# Reshaping a nanobody against a blue copper protein

The target, a blue (type 1) copper domain-containing protein from Alphaproteobacteria, had this sequence: MFLDRRTVTAMLVGLGFSGRAAWAQGKTVDVSMAQSPKMRFVPETVTVKAGDTVKWTNPHNISHTVTFDPSKAATAANAALPAGVEPFDSGAVEEEGTFSHTFTVKGTYKYVCAYHEAMGMVGTVIVT

The starting binder was a 112-residue nanobody: EVQLVESGGGLVQAGGSLRLSCVASGIIDDSKEVAWYRQPPGNERDWVATIFDTLTFYADSVKGRFTVSRDNAKNTLYLQMNSLEPEDTATYYCWDMSDSIWGQGTLVTVSS

Here is the predicted structure of the unmutated complex.
Amino acid sequence: MFLDRRTVTAMLVGLGFSGRAAWAQGKTVDVSMAQSPKMRFVPETVTVKAGDTVKWTNPHNISHTVTFDPSKAATAANAALPAGVEPFDSGAVEEEGTFSHTFTVKGTYKYVCAYHEAMGMVGTVIVT
Amino acid sequence: EVQLVESGGGLVQAGGSLRLSCVASGIIDDSKEVAWYRQPPGNERDWVATIFDTLTFYADSVKGRFTVSRDNAKNTLYLQMNSLEPEDTATYYCWDMSDSIWGQGTLVTVSS
């Protein structure tokens, strides 16, 4: 006879279930830009699954970059990318700044701080 | 734009010491990151040492023999080089990690 609140109530119960299932997304892995005992990425190597995000944080007043671009590295092999991946770069990451990137193509990604590569400030992301 | 002028190079016997100076045309204080580089004859520039505020960093090849320091009152950076080896022969440069230009450098020759 009347299609009213009872039908709406049943649909609202269905919404509760979808909320629990909808957020199976990739993990975020943190990397810090440290300066003691030397300027470096901590951890230097991280392993993530395709769909995971890496977040770089600079807690210090020395600027850094996260440079996945062989043409911007002093040694191209320090910023080598998997085949078919286009280069990318954070630009300057200043004090309290962050850079995040979601990795979707499997392989080994090498990167540098373009300012401090000569001091050994390099890193690796392994995407499985 | 900050210009940096290196001095104090020369000919020295192996095992000897030299102190290099780097004088800036602008203000170089604790907030500036400054590095020493060297270019051996016929080779690329290599990083030697960096100073930022109270933090100092050294290439493995010079650690324990070289000391970088700053005198803010004189607007001058120093590289104290001890226990010099023939492999330390190079033109030495200082470099402000901000947007400075490479200068002429100062030549250090270490004879055996």

The site consisted mostly of target loops, which supplied Q35, P37, K38, M39, N61, I62, S63, A92, E94, Y115 and H116, together with the helical residues A118 and M119. Residues are numbered sequentially along each chain, so the nanobody positions do not follow a standard antibody scheme. Every structure and binding change described here was computed from predicted interfaces, and none was measured.

At the start, the nanobody met the target mainly through CDR2. Its T50 lay against target M119, F52 against N61 and I62, L55 against Q35, and F57 against K38, M39 and M119. Framework residue W47 covered target A118 and M119, while E33 in CDR1 formed a hydrogen bond with target H116. Each design was made from the current lead, the best sequence up to that point, and compared with it.

## The CDR2 face and E33

The first design, F52Y+F57N, was expected to be a weaker binder than the starting nanobody. The model could not place it reliably, so its new contacts were unknown. Both original phenylalanines had touched nonpolar target side chains: I62 for F52, and M39 and M119 for F57. Adding a hydroxyl to one ring and replacing the other with a small amide may have suited those surfaces poorly, though the two effects could not be separated.

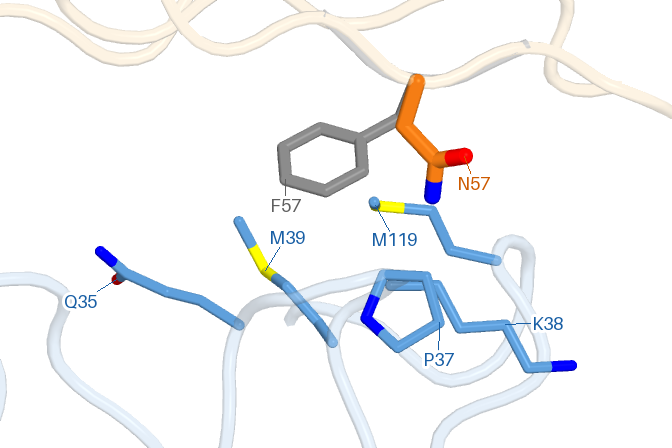
F57N laid onto the earlier pose near target Q35, P37, K38, M39 and M119, with the old side chain in gray, the new one in orange and target residues in blue. Dashes in these pictures mark polar contacts in a single prediction; the text counts only contacts that most of the models share.

E33D+T50Q came out behind in the prediction, also without a dependable pose. Aspartate keeps the charge of glutamate but is one carbon shorter, which may have put target H116 out of reach. Glutamine brought a longer polar side chain to the spot where T50 had rested on target M119. Either change could have been responsible.

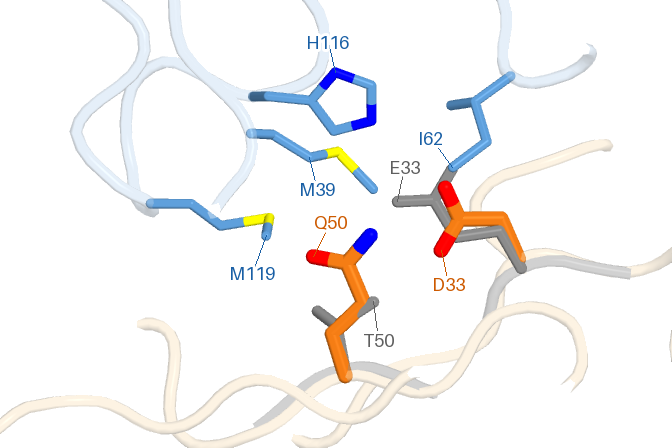
E33D+T50Q laid onto the earlier pose, with target M39, I62, H116 and M119.

Predicted binding was weaker for F52Y+F57Y, and its position on the target was uncertain. This design kept both CDR2 rings and merely added a hydroxyl to each. A buried hydroxyl needs room and a hydrogen-bonding partner, and at least one of the two may have lacked these near target I62 or the methionines.

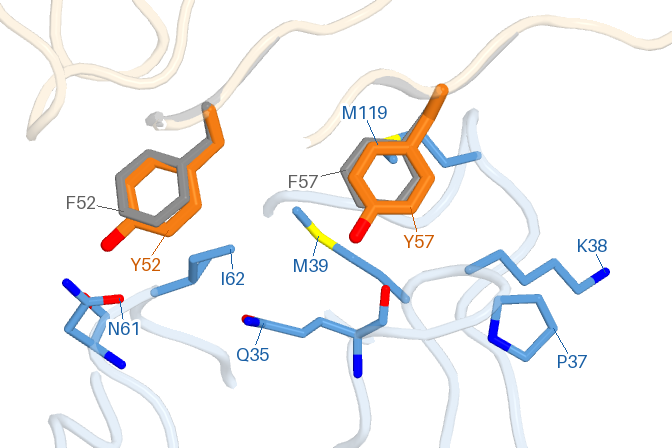
F52Y+F57Y laid onto the earlier pose, with target Q35, P37, K38, M39, N61, I62 and M119.

T50G, a single substitution, was predicted to be damaging. No trustworthy arrangement of the complex emerged, but glycine has no side chain with which to replace the threonine's contact with target M119. It also makes the backbone more flexible, so the cost could have come from lost packing, a looser base to CDR2, or both.

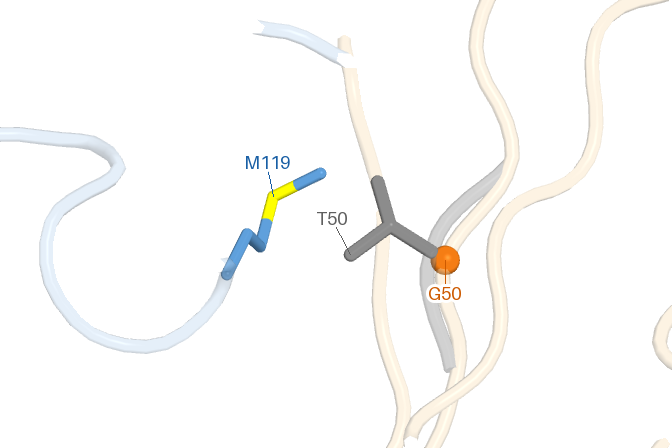
T50G laid onto the earlier pose beside target M119.

The model predicted that F57L would diminish binding, and it settled on no clear pose. Leucine is hydrophobic too, but it is smaller than phenylalanine and lacks the flat face that had lain against target K38, M39 and M119. Methionine packs well on aromatic rings, which suggested that nonpolar character alone was not enough here. The starting nanobody remained the current lead.

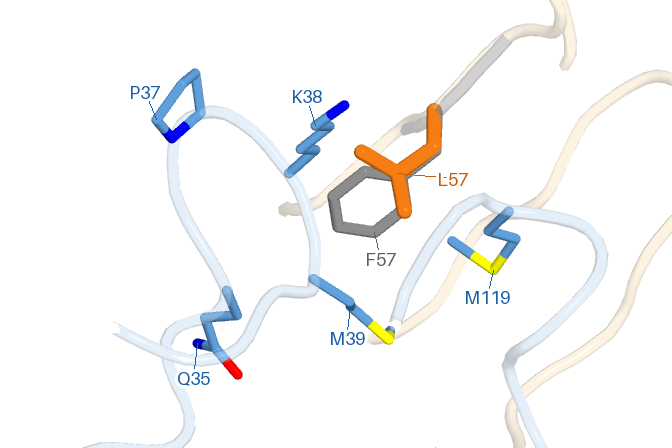
F57L laid onto the earlier pose, with target Q35, P37, K38, M39 and M119.

## CDR3 and position 57

S98R, in CDR3, was predicted to be advantageous. The serine had made no consistent contact with the target, whereas the arginine formed a salt bridge with target E94 and both hydrogen-bonded to and packed against Y115. Elsewhere, binder E33 gained a contact with target I62, and F57 lost its contact with K38. Arginine offers a long, partly nonpolar stem as well as a charged tip, and this design could not show which mattered more. It became the current lead.

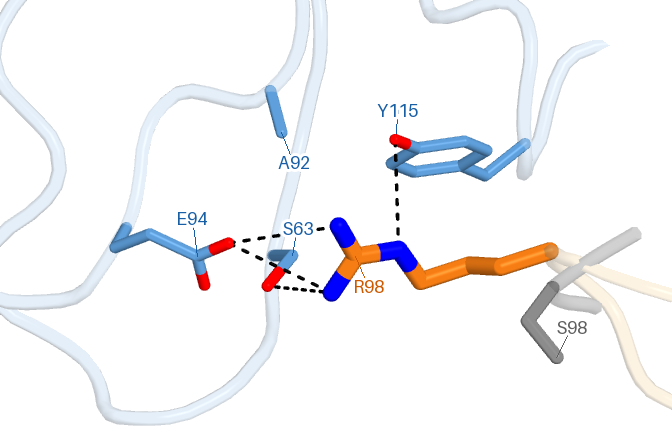
S98R with the old binder laid onto the new pose, near target S63, A92, E94 and Y115.

With F57W added, predicted binding was much stronger. The phenylalanine in the current lead had touched target M39 and M119. Tryptophan kept both, extended the packing to Q35 and formed a hydrogen bond with the Q35 backbone. Its indole combines a broad aromatic face with an NH donor, so it probably served the methionines and a backbone carbonyl at once. That reading also fitted the setback with the smaller leucine. W57 was carried forward with R98.

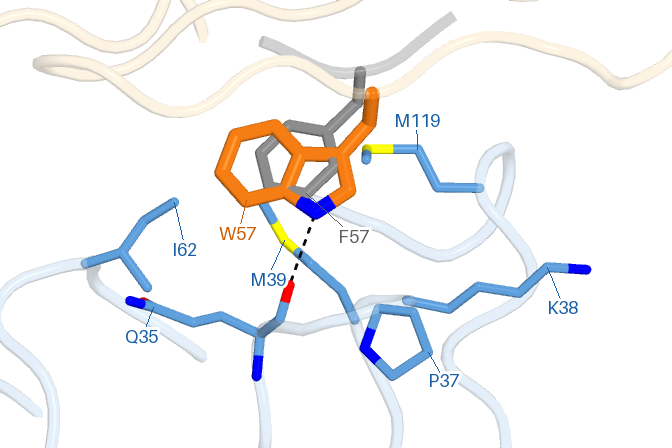
F57W with target Q35, P37, K38, M39, I62 and M119.

M97I+D99G came out ahead in the prediction. In CDR3, M97 had only grazed target Y115 and H116, while I97 packed against Y115. Neither aspartate nor glycine at position 99 made a lasting target contact. The branched, less flexible isoleucine may have seated better on the tyrosine, but glycine could also have helped by freeing the loop or removing a negative charge. Both substitutions entered the current lead, in whose model W57 also reached target I62 and R98 also hydrogen-bonded to S63.

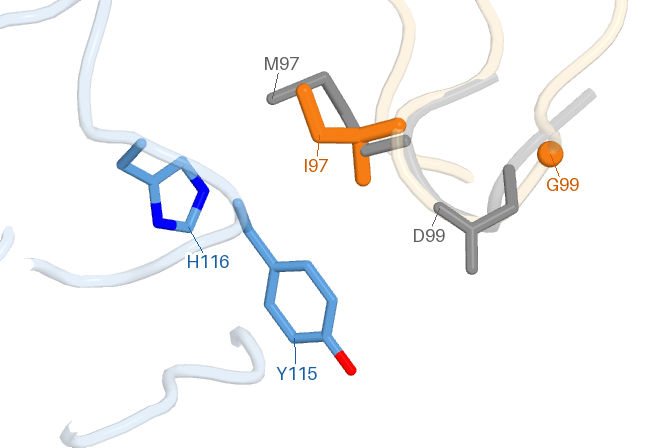
M97I+D99G with target Y115 and H116.

## Other positions in the three loops

S100N was predicted to be tolerated, with no clear gain or loss. Neither the serine nor the asparagine at this CDR3 position engaged the target consistently. One small polar residue had replaced another outside the contact surface, which probably explained the lack of effect. The current lead was kept.

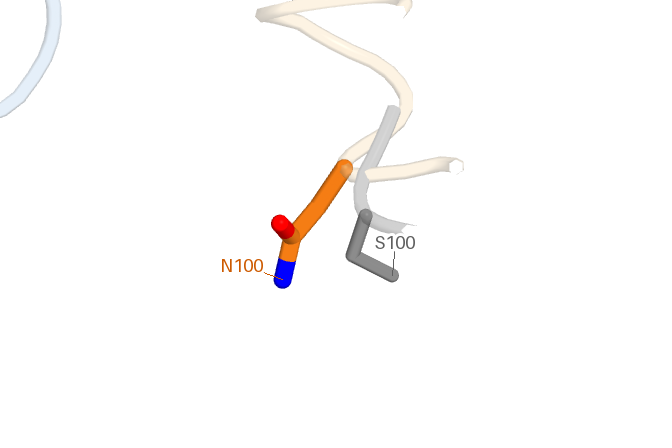
S100N, with no target residue close enough to be drawn.

Predicted binding was essentially unchanged by V34L+D53S. Position 34 in CDR1 and position 53 in CDR2 sat next to the contact residues E33 and F52, yet neither held a target contact before or after. Being adjacent in sequence did not make them part of the interface, and the pair was not retained.

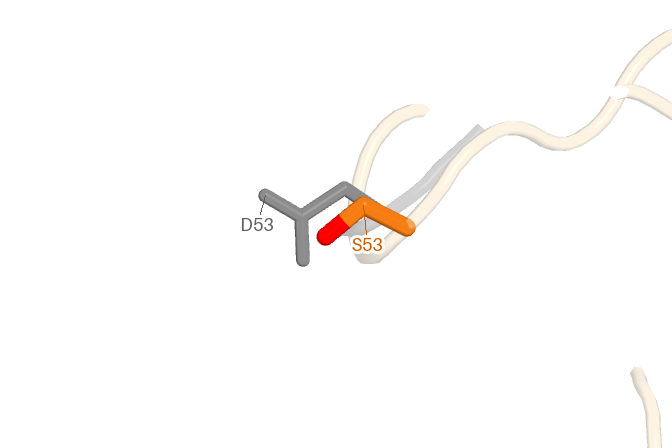
D53S, with no target residue near enough to appear.

D29L+S100N came out level with the current lead in the prediction. The CDR1 substitution exchanged a charged side chain for a hydrophobic one, but neither it nor N100 found a partner on the target. With nothing to pack against, the extra nonpolar surface apparently offered no benefit, and the design was set aside.

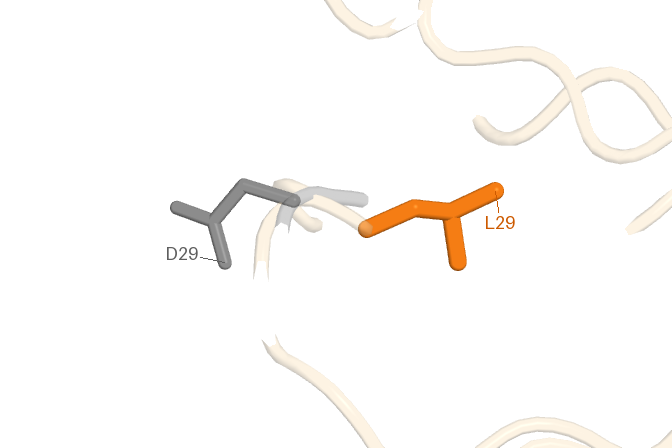
D29L, with no target residue within drawing distance.

I28L was likewise expected to bind about as well as the current lead. The substitution only moved the branch point of a CDR1 side chain that made no regular contact with the target in either form. The lead kept its isoleucine.

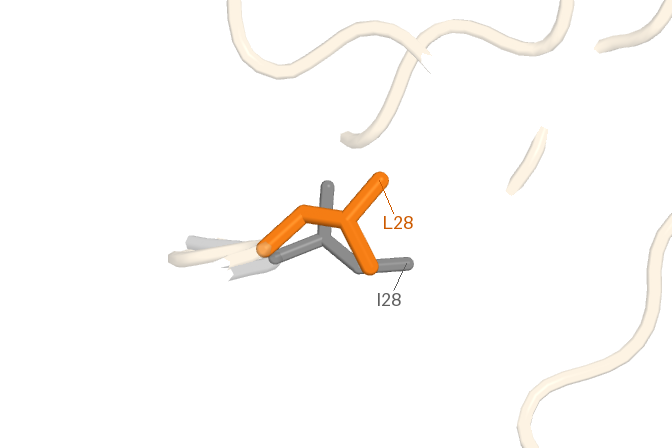
I28L, shown without target residues because none lay close enough.

## The contacts around Q35, I62, Y115 and H116

W57L+R98W was expected to be a much weaker binder. The model found no reliable placement for it. Leucine could supply neither the indole's hydrogen bond to the target Q35 backbone nor its broad coverage of Q35, M39, I62 and M119. At position 98, a rigid, bulky ring replaced the flexible arginine that had engaged target S63, E94 and Y115. Leucine at 57 had already fared poorly alone, so this result did not establish whether tryptophan at 98 was harmful in itself.

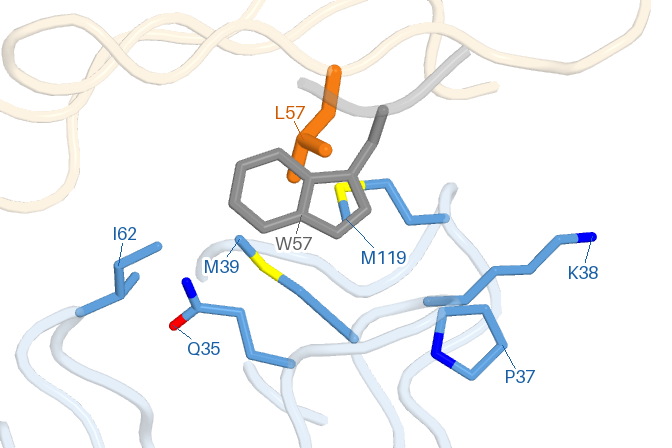
W57L with target Q35, P37, K38, M39, I62 and M119.

W57F+I97P fell far behind in the prediction. Phenylalanine retained target M39 and M119 but gave up the packing on Q35 and I62 and the backbone hydrogen bond. Proline still touched target Y115, although binder R98 lost its hydrogen bond to that residue and T50 lost contact with M119. Reversing the earlier tryptophan gain probably accounted for some of the drop, and proline may have added to it by constraining the CDR3 backbone.

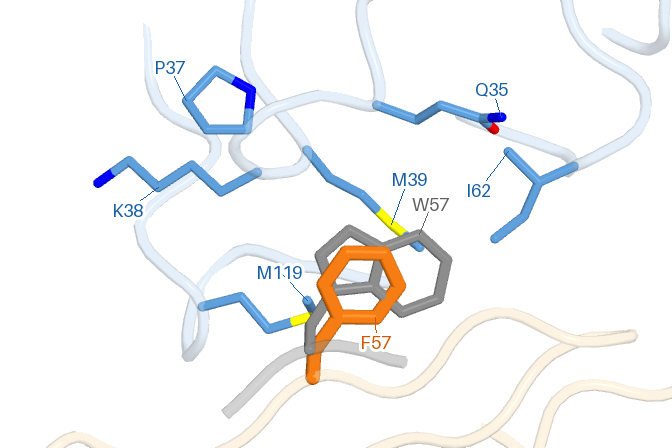
W57F with target Q35, P37, K38, M39, I62 and M119.

F52L+L55I was predicted to diminish binding sharply. Of these two CDR2 residues, L52 kept target I62 but no longer reached N61, and I55 only brushed Q35, where leucine had packed. Over in CDR3, R98 lost both its hydrogen bond and its packing with target Y115. Since both substitutions preserved hydrophobicity, shape was the likelier issue, and a poorer fit in CDR2 may have shifted the whole nanobody. The share of each substitution remained unknown.

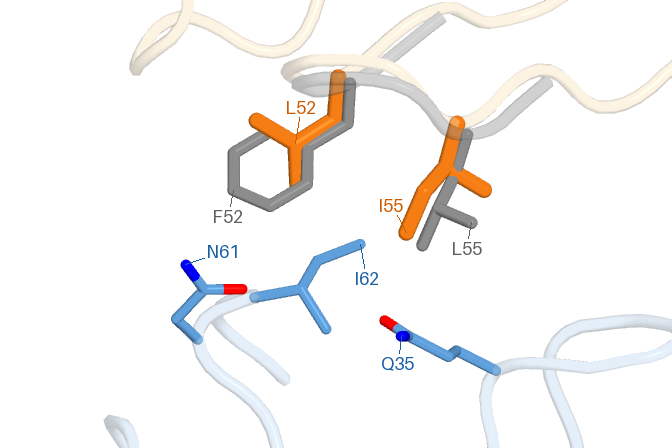
F52L+L55I with target Q35, N61 and I62.

R98M was predicted to be tolerated, leaving binding about where it was. Methionine lost the salt bridge to target E94 and the hydrogen bonds to S63 and Y115, but still packed on Y115. This suggested that much of the advantage over the original serine came from laying a long side chain against the tyrosine. Exposed polar contacts often add little, because they replace similar contacts with water. R98 stayed in the current lead.

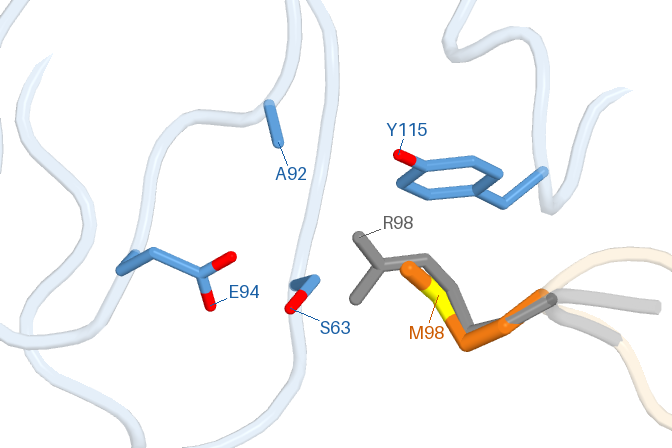
R98M with target S63, A92, E94 and Y115.

Predicted binding was far weaker with E33D+T50Y. The shorter aspartate lost the glutamate's packing on target I62 and H116 and its hydrogen bond to H116. Tyrosine at 50 kept M119, added packing on M39 and H116, and made its own hydrogen bond to H116, while binder R98 lost its hydrogen bond to Y115. The new tyrosine contacts either failed to compensate or came with crowding. Both designs containing E33D had scored behind their leads, but both also altered T50, so neither isolated the cause.

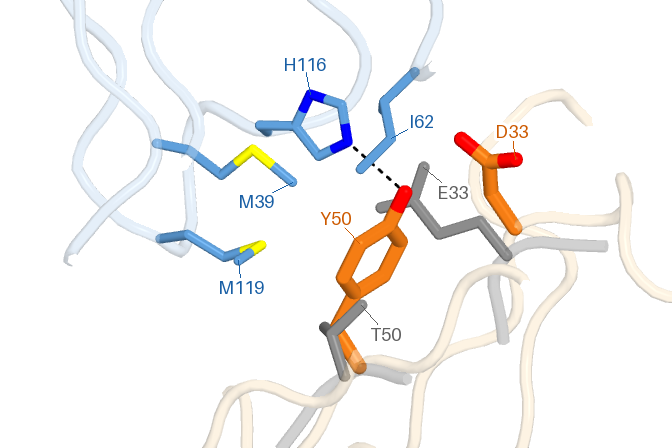
E33D+T50Y with target M39, I62, H116 and M119.

W57F+I97A was predicted to be severely damaging, and its pose could not be determined with confidence. Phenylalanine again removed the donor for the target Q35 backbone, and alanine left only a methyl group where isoleucine had met Y115. Shrinking contact residues in both CDR2 and CDR3 plausibly loosened the fit, though the effect of alanine alone was not tested.

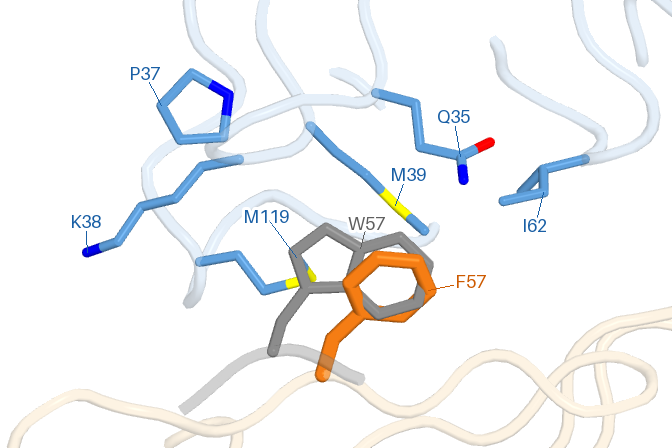
W57F with target Q35, P37, K38, M39, I62 and M119.

## What this target wants from a binder

The best design carried F57W+M97I+S98R+D99G. It was expected to be a much stronger binder than the starting nanobody, and its interface was modelled with confidence.

Its sequence was: EVQLVESGGGLVQAGGSLRLSCVASGIIDDSKEVAWYRQPPGNERDWVATIFDTLTWYADSVKGRFTVSRDNAKNTLYLQMNSLEPEDTATYYCWDIRGSIWGQGTLVTVSS

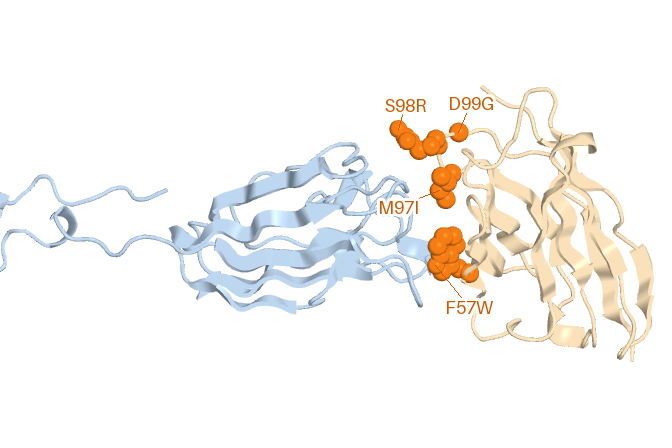
The whole final complex, with the target in pale blue, the binder in pale orange and the side chains that differ from the start as orange spheres.

The predictions most clearly favored tryptophan at binder position 57, where a broad ring could cover target Q35, M39, I62 and M119 and hydrogen-bond to the Q35 backbone. They also favored a long, flexible side chain at 98 against target Y115, with arginine and methionine about equal, so pairing with E94 appeared optional. Isoleucine at 97 added packing on the same tyrosine, although its predicted benefit was seen only together with G99.

Around these positions, the predictions favored keeping T50 on target M119 and, on the evidence of paired substitutions, E33 on I62 and H116, F52 on N61 and I62, and L55 on Q35. Framework residues Y37 and W47 lay against target A118, with W47 also on M119, but neither was varied.

The substitutions tried at binder positions 28, 29, 34, 53 and 100 made little predicted difference. The changes to avoid, according to the predictions, were a smaller side chain at 57 and removal of the side chain at 50, along with the paired changes that shortened E33, reshaped F52 and L55, or added hydroxyls to both CDR2 phenylalanines.